# Antibody Fv substitutions against a Thermoproteota DNA-directed RNA polymerase

Target, DNA-directed RNA polymerase from Thermoproteota (possibly a single domain): MPNMKQYTERDYIDEKLLMAVDKAAEILAEHISEWSDTIDAYWLLRRHEDEVGIPVTYDIVEQAVEKVRKTLESTDHSVSQVKV

Starting Fv, numbered sequentially within VH and VL: VH: QVQLLESGGKLVKPGGSLRLSCAASGFTFSRYHMIWIRQAPGKGLEWISYISSNGRIIIYADSLMGRFTISRDNAKNSLYLQMNSLRTEDTAVYYCARADFEMNPNGFIFLYLEHWGQGTLVTVSS VL: DIVMTQSPLSLPVTPGEPASISCRSSQSYPEYDGRASAEWYLQKPGQSPQLLIYLTSNRASGVPDRFSGSGSGTDFTLKISRVEAEDAGVYYCMQSFKSTITFGGGTKVEIK

Predicted starting complex, target first:
């Protein structure tokens, strides 16, 4: 960012949210066999809230689940496309 | 309609074991988390255990000290509670309940128990 | 661990009069803005508990509008605007925050 004077409290909060979603997705991926739906993921992440770094809300969980799901789908899709 | 029916409650001696069952119907059992609650005669409600829809997340109330095991068989639409080393203070009506979840306006999830079985009585006595 | 403390323990009520039941959690949730919630159940004599209120103030299906819930922070209240004979029983509050479930000790409502 060439102009840092516009960095605000909202920008700081957005950065913490992004870091929390990434950490949550890592935790969900590490425990991929333990959860099957978003409620499972919510309960799992609530037990790891210290690692997530901010209070775990459903929105964080939904974004983390979607991130893991997209990674799995992209891997399957990429393999299918390579197979020709 | 949602139906839950506990069975297996009976008189057992201290130190004994007993397995309770909860038969579910009227909903897709494998999509729902399940809960055991008990109530000693003349006493309040006490949560015992929670099991996730796929059976892989299990939480026990601290007071049970590893004597009880919750499990489920999704192919049979059944929830179980294995109780070992039974004590007189385990005398209670045991309920199964279906966990439902709702999000509050601030994004936190809370569970509520709209569907309960009728309960099964376990009596632990010499 | 969160303790839910109900008061009163016993509440005799004349039919047609209001009733109010309090439930207080032992733990505030200062790190989670707007995170207070409680559920309310009625257990009529000889019956399983039935859900009355979820998420502090939402009435469950089929629950009459004479029942209302409110609260914030650690303090929750169930009100019955005009008690009827069928409202007799034991009322329990519940919380499920932090992945554990705790019930209050119960309030026995008796119709005089």

All structures and outcomes were predicted computationally, and none was verified by experiment.

## Design 1: VH p.Ile109Leu

VH Ile109 in CDR-H3, which packed against target Tyr42 and Tyr58 and hydrogen-bonded to Tyr42 through its backbone, was replaced by leucine. Predicted binding was essentially unchanged, and the starting Fv remained the baseline. Leucine kept these contacts, suggesting that either branching pattern suited the aromatic surface.

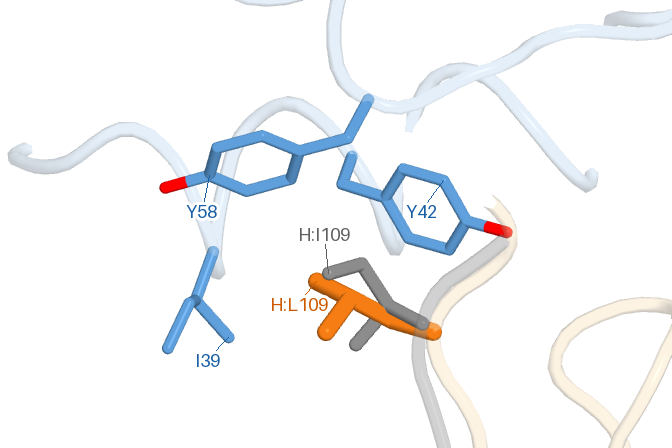
VH p.Ile109Leu (old side chain gray, new orange) with target Ile39, Tyr42 and Tyr58 (blue). The close-ups each come from a single predicted structure, whose polar contacts are dashed; a bond that most other predictions lack is treated as absent in the text.

## Design 2: VL p.Ser96Asp

Aspartate replaced VL Ser96, a CDR-L3 residue that only grazed target Trp43. The substitution was predicted to be tolerated, without benefit, and was not retained. Aspartate likewise grazed Trp43 and formed no salt bridge, so its charge probably contributed little.

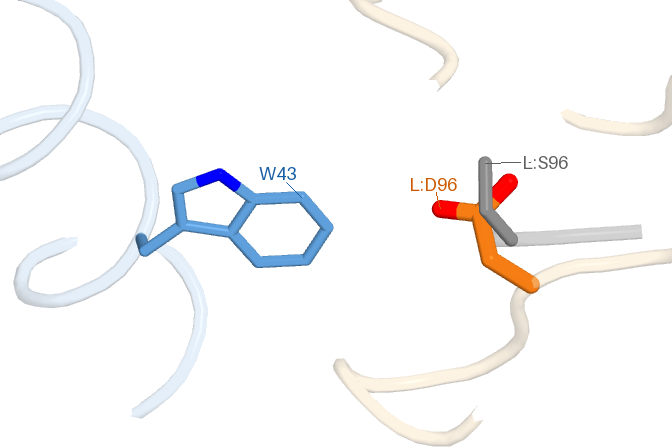
VL p.Ser96Asp beside target Trp43.

## Design 3: VH p.Ile109Leu/VL p.Lys98Gln

Leucine was again placed at VH 109, against the target tyrosines, together with glutamine at VL 98. The original CDR-L3 lysine formed a salt bridge with target Glu49 but lay near the like-charged Arg46. This design was a better predicted binder and became the baseline.

VH Leu109 additionally reached target Ile39, while VL Gln98 made little contact with Arg46 or Glu49. Because leucine alone had been neutral, relief of repulsion from Arg46 may have outweighed the lost salt bridge, although glutamine was not tested alone.

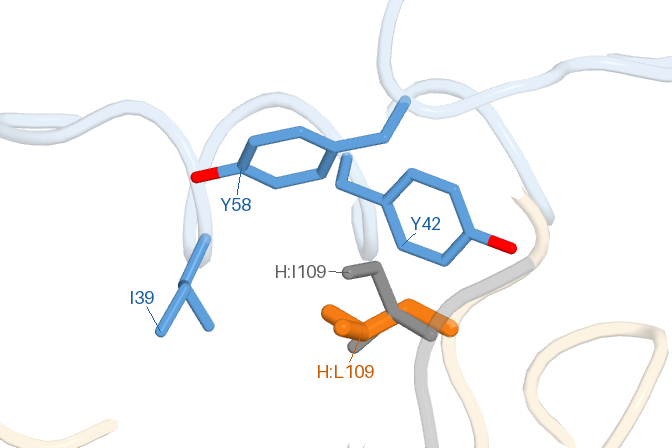
VH p.Ile109Leu with target Ile39, Tyr42 and Tyr58.

## Design 4: VH p.His33Tyr

VH His33 in CDR-H1 rested against target Ile39 and was changed to tyrosine. The result was superior by the score and was carried forward. Tyrosine packed against both Ile39 and Trp43 and hydrogen-bonded to Asp40. Its larger ring and hydroxyl probably suited a helix face on which nonpolar and acidic groups lay together.

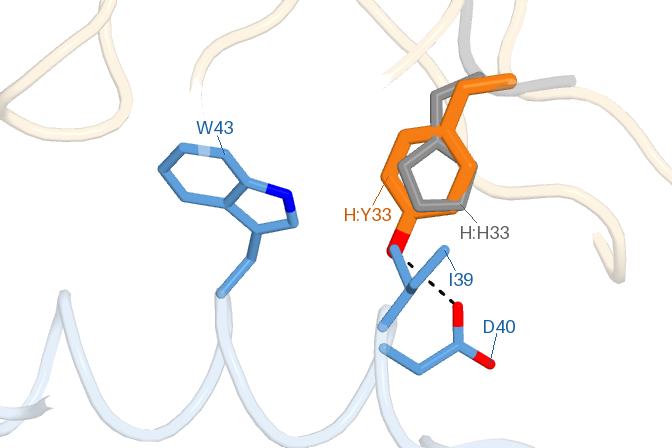
VH p.His33Tyr with target Ile39, Asp40 and Trp43.

## Design 5: VH p.Phe108Thr

Threonine was substituted for VH Phe108 in CDR-H3, which covered the target loop residues Pro55, Val56 and Thr57. The change was expected to hurt and was discarded. Threonine lost this packing and merely brushed target Tyr42 and Arg46, apparently being too small to cover the loop.

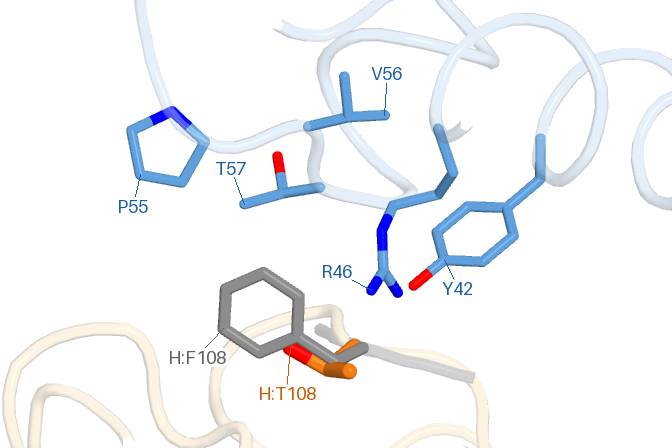
VH p.Phe108Thr with target Tyr42, Arg46, Pro55, Val56 and Thr57.

## Design 6: VH p.Ile57Leu

In CDR-H2, VH Ile57 lay against target Asp40 and was exchanged for leucine. This was predicted to be advantageous and entered the baseline. Leucine kept the Asp40 contact, reached target Leu44 and formed a main-chain hydrogen bond with Glu34. Moving the branch point outward may have let the residue fit between the target's loop and helix.

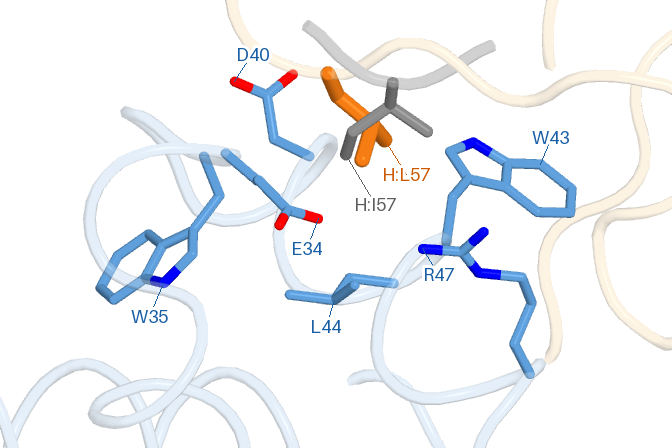
VH p.Ile57Leu with target Glu34, Asp40, Trp43 and Leu44.

## Design 7: VH p.Phe108Met

VH Phe108, by then touching target Arg46 as well as Pro55, Val56 and Thr57, was replaced by methionine. The design was a poorer predicted binder, so phenylalanine stayed. Methionine contacted only Arg46 and Thr57, and VH Leu57 lost its contacts with target Glu34 and Leu44. Like threonine, methionine missed Pro55 and Val56, suggesting that a broad ring mattered beyond hydrophobicity alone.

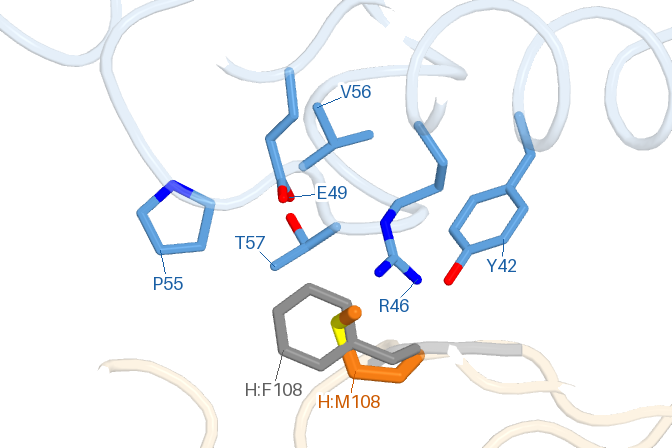
VH p.Phe108Met with target Arg46, Pro55, Val56 and Thr57.

## Design 8: VL p.Ser96Glu

VL Ser96, still in marginal contact with target Trp43, was changed to glutamate. The substitution was expected to help and was adopted. Glutamate packed against Trp43 and formed a salt bridge with target Arg46, which also gained hydrogen bonds from VL Tyr29 and the VH Leu109 backbone. Pairing with this arginine, which aspartate had not achieved in design 2, plausibly explained the gain.

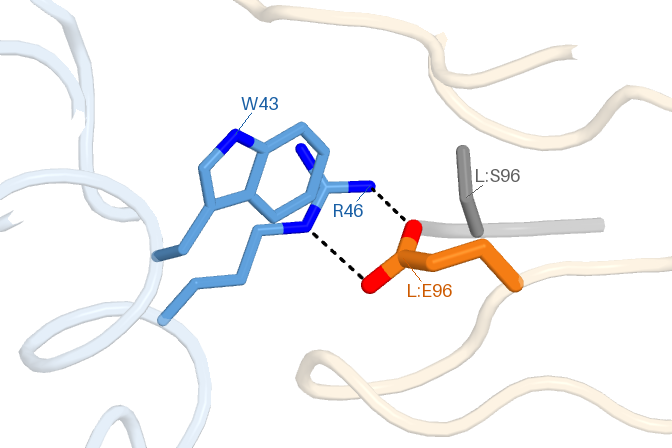
VL p.Ser96Glu with target Trp43 and Arg46.

## Design 9: VH p.Gly107Asp/p.Leu111Gly

Two CDR-H3 residues were changed together: VH Gly107, which shared a main-chain hydrogen bond with target Tyr58, and VH Leu111, which packed against Trp43. The pair was comparable to the baseline by the score and was not kept. VH Asp107 preserved the main-chain bond and added contacts with target Thr57, Tyr58 and Asp59, whereas VH Gly111 almost lost touch with Trp43. Gains and losses may have cancelled, but neither substitution was examined separately.

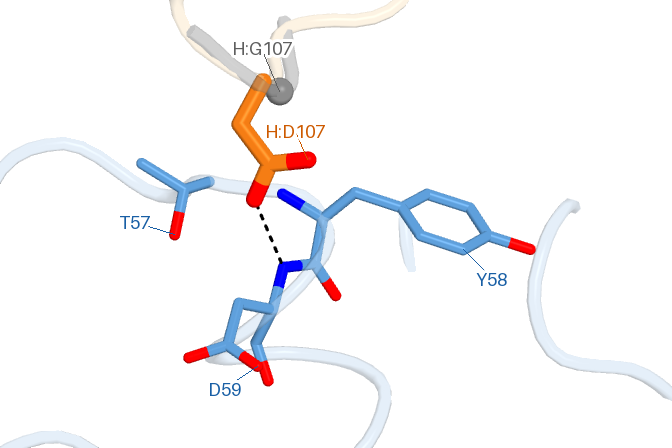
VH p.Gly107Asp with target Thr57, Tyr58 and Asp59.

## Design 10: VL p.Glu96Asp

VL Glu96, which contacted target Trp43 and paired with Arg46, was shortened to aspartate. The change was predicted to be neutral, and glutamate was retained. Aspartate lost the Trp43 packing but, unlike in design 2, formed the salt bridge. The ion pair thus seemed more important than side-chain length, with aspartate's reach perhaps depending on the surrounding substitutions.

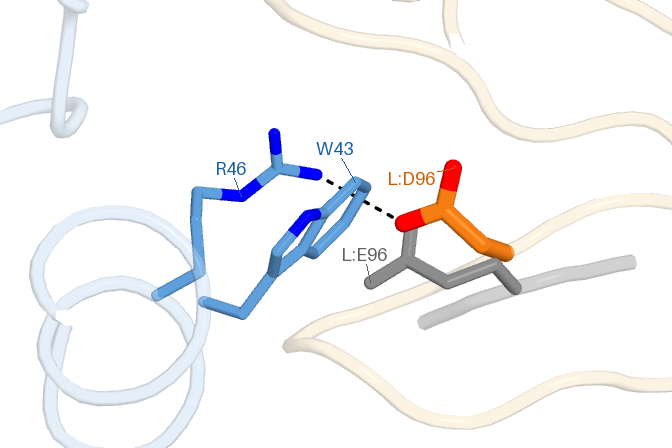
VL p.Glu96Asp with target Trp43 and Arg46.

## Design 11: VH p.Leu109Phe

Phenylalanine replaced VH Leu109, which packed against target Tyr42 and Trp43 and made backbone hydrogen bonds to Tyr42 and Arg46. The design was neither a better nor a poorer predicted binder, and the baseline stood. The ring preserved these interactions and added target Ile39 and Tyr58. The site evidently had room for it, but the extra packing brought no clear gain.

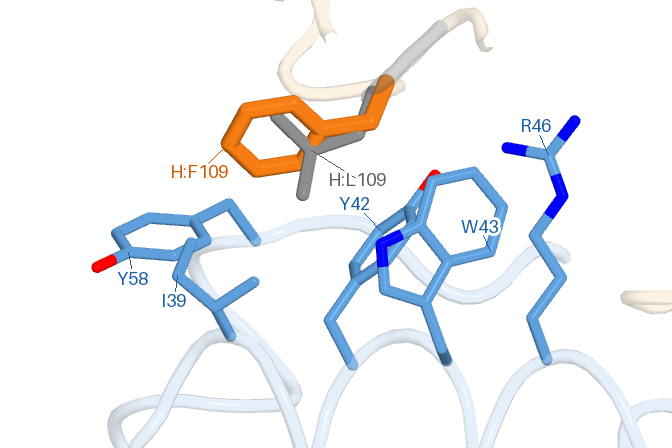
VH p.Leu109Phe with target Ile39, Tyr42, Trp43, Arg46 and Tyr58.

## Design 12: VH p.Leu57Ala/p.Leu109Tyr

Alanine replaced VH Leu57, which contacted target Glu34, Asp40, Trp43 and Leu44, while tyrosine replaced VH Leu109 beside Tyr42, Trp43 and Arg46. The combination was predicted to be damaging and was dropped.

Alanine retained only the Asp40 contact. Tyrosine packed much as phenylalanine had, but lacked the backbone bond to Arg46. Lost contacts at VH 57 offered one explanation, although a cost from the tyrosine could not be excluded.

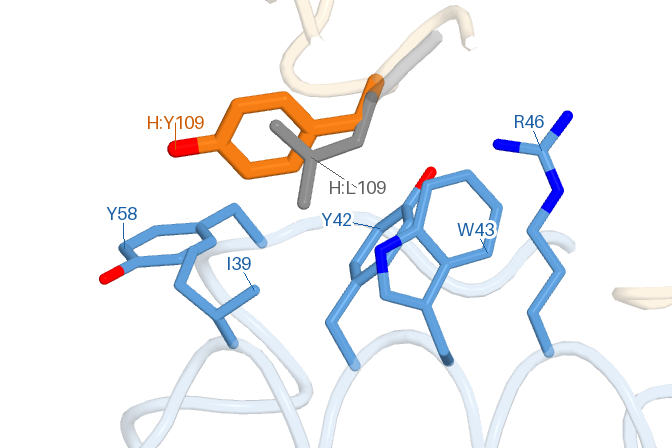
VH p.Leu109Tyr with target Ile39, Tyr42, Trp43, Arg46 and Tyr58.

## Design 13: VH p.Asn54Asp

VH Asn54 in CDR-H2, hydrogen-bonded to target Ser36, was converted to aspartate. This design was superior by the score and became the baseline. Aspartate kept the bond, and VH Arg56 also engaged Ser36. A carboxylate may have been the stronger acceptor, but it lay near the like-charged target Asp40, so the contacts did not fully explain the result.

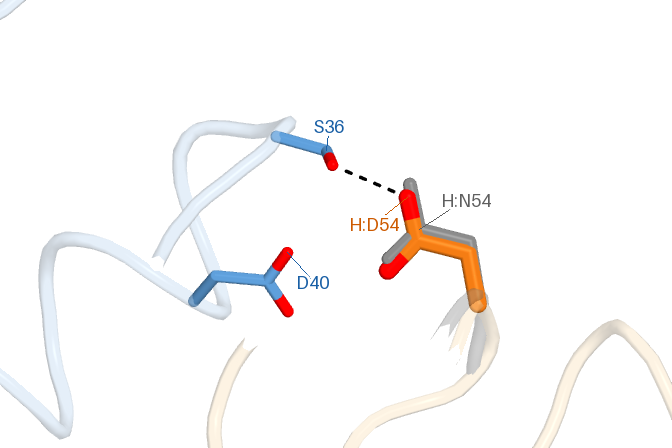
VH p.Asn54Asp with target Ser36 and Asp40.

## Design 14: VH p.Arg56Phe

VH Arg56 in CDR-H2 packed against target Glu34 and Trp35 and hydrogen-bonded to Ser36. Its replacement by phenylalanine was predicted to be tolerated but offered no advantage, and arginine stayed. The ring lay against Trp35 and Ser36 without the hydrogen bond, suggesting that packing along this loop could stand in for the polar interaction.

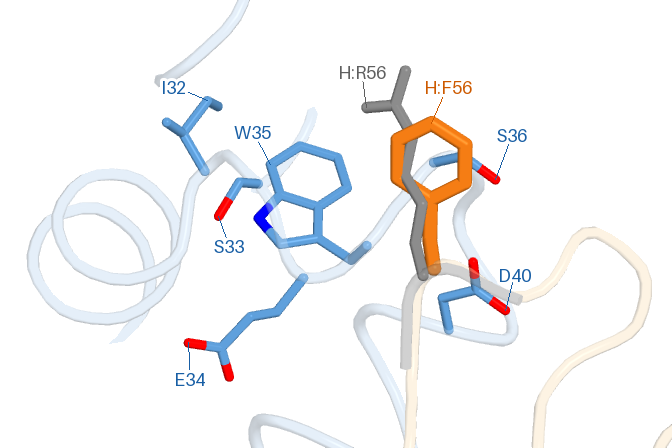
VH p.Arg56Phe with target Glu34, Trp35 and Ser36.

## Design 15: VH p.Leu109Ile

VH Leu109, against target Tyr42 and Trp43, was reverted to isoleucine. The score barely distinguished the two, and leucine was kept. Isoleucine maintained that packing and the backbone bond to Tyr42, and also touched Tyr58, again indicating a permissive hydrophobic site.

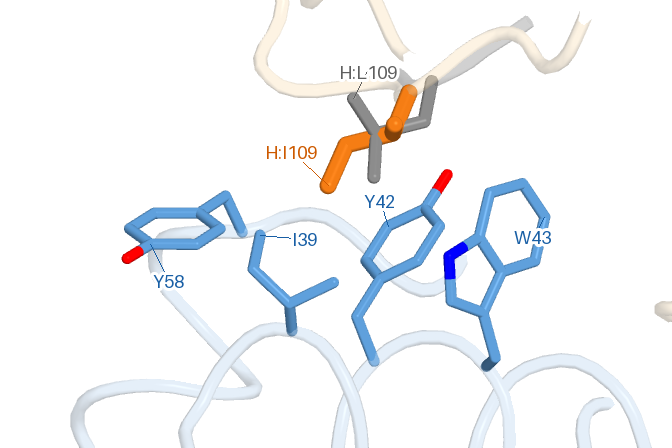
VH p.Leu109Ile with target Ile39, Tyr42, Trp43 and Tyr58.

## Final design and target preferences

Design 13 was the best overall and a far better predicted binder than the starting Fv, with a confidently modelled interface. It carried VH p.His33Tyr/p.Asn54Asp/p.Ile57Leu/p.Ile109Leu and VL p.Ser96Glu/p.Lys98Gln.

Final sequence: VH: QVQLLESGGKLVKPGGSLRLSCAASGFTFSRYYMIWIRQAPGKGLEWISYISSDGRLIIYADSLMGRFTISRDNAKNSLYLQMNSLRTEDTAVYYCARADFEMNPNGFLFLYLEHWGQGTLVTVSS VL: DIVMTQSPLSLPVTPGEPASISCRSSQSYPEYDGRASAEWYLQKPGQSPQLLIYLTSNRASGVPDRFSGSGSGTDFTLKISRVEAEDAGVYYCMQEFQSTITFGGGTKVEIK

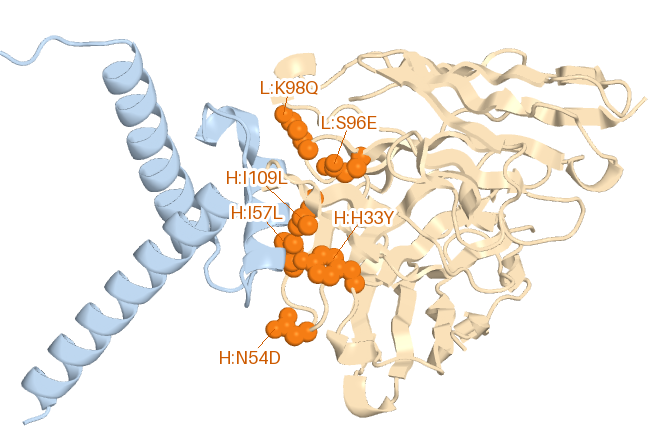
The final complex, with the target pale blue, the Fv pale orange and the substituted side chains as orange spheres.

The predictions favored hydrophobic coverage of the target helix around Ile39, Tyr42, Trp43 and Leu44. This came from tyrosine at VH 33, which also bonded to Asp40, and leucine at VH 57, supported by VH Phe101 and Leu111. Leucine, isoleucine and phenylalanine served about equally at VH 109. The target loop from Pro55 to Thr57 was best covered by phenylalanine at VH 108.

Among polar contacts, the predictions favored an acidic residue at VL 96 able to reach target Arg46, and aspartate at VH 54 beside Ser36. VH 56 accepted arginine or phenylalanine. They argued against threonine or methionine at VH 108, against combining alanine at VH 57 with tyrosine at VH 109 and, more tentatively, against lysine at VL 98 near target Arg46.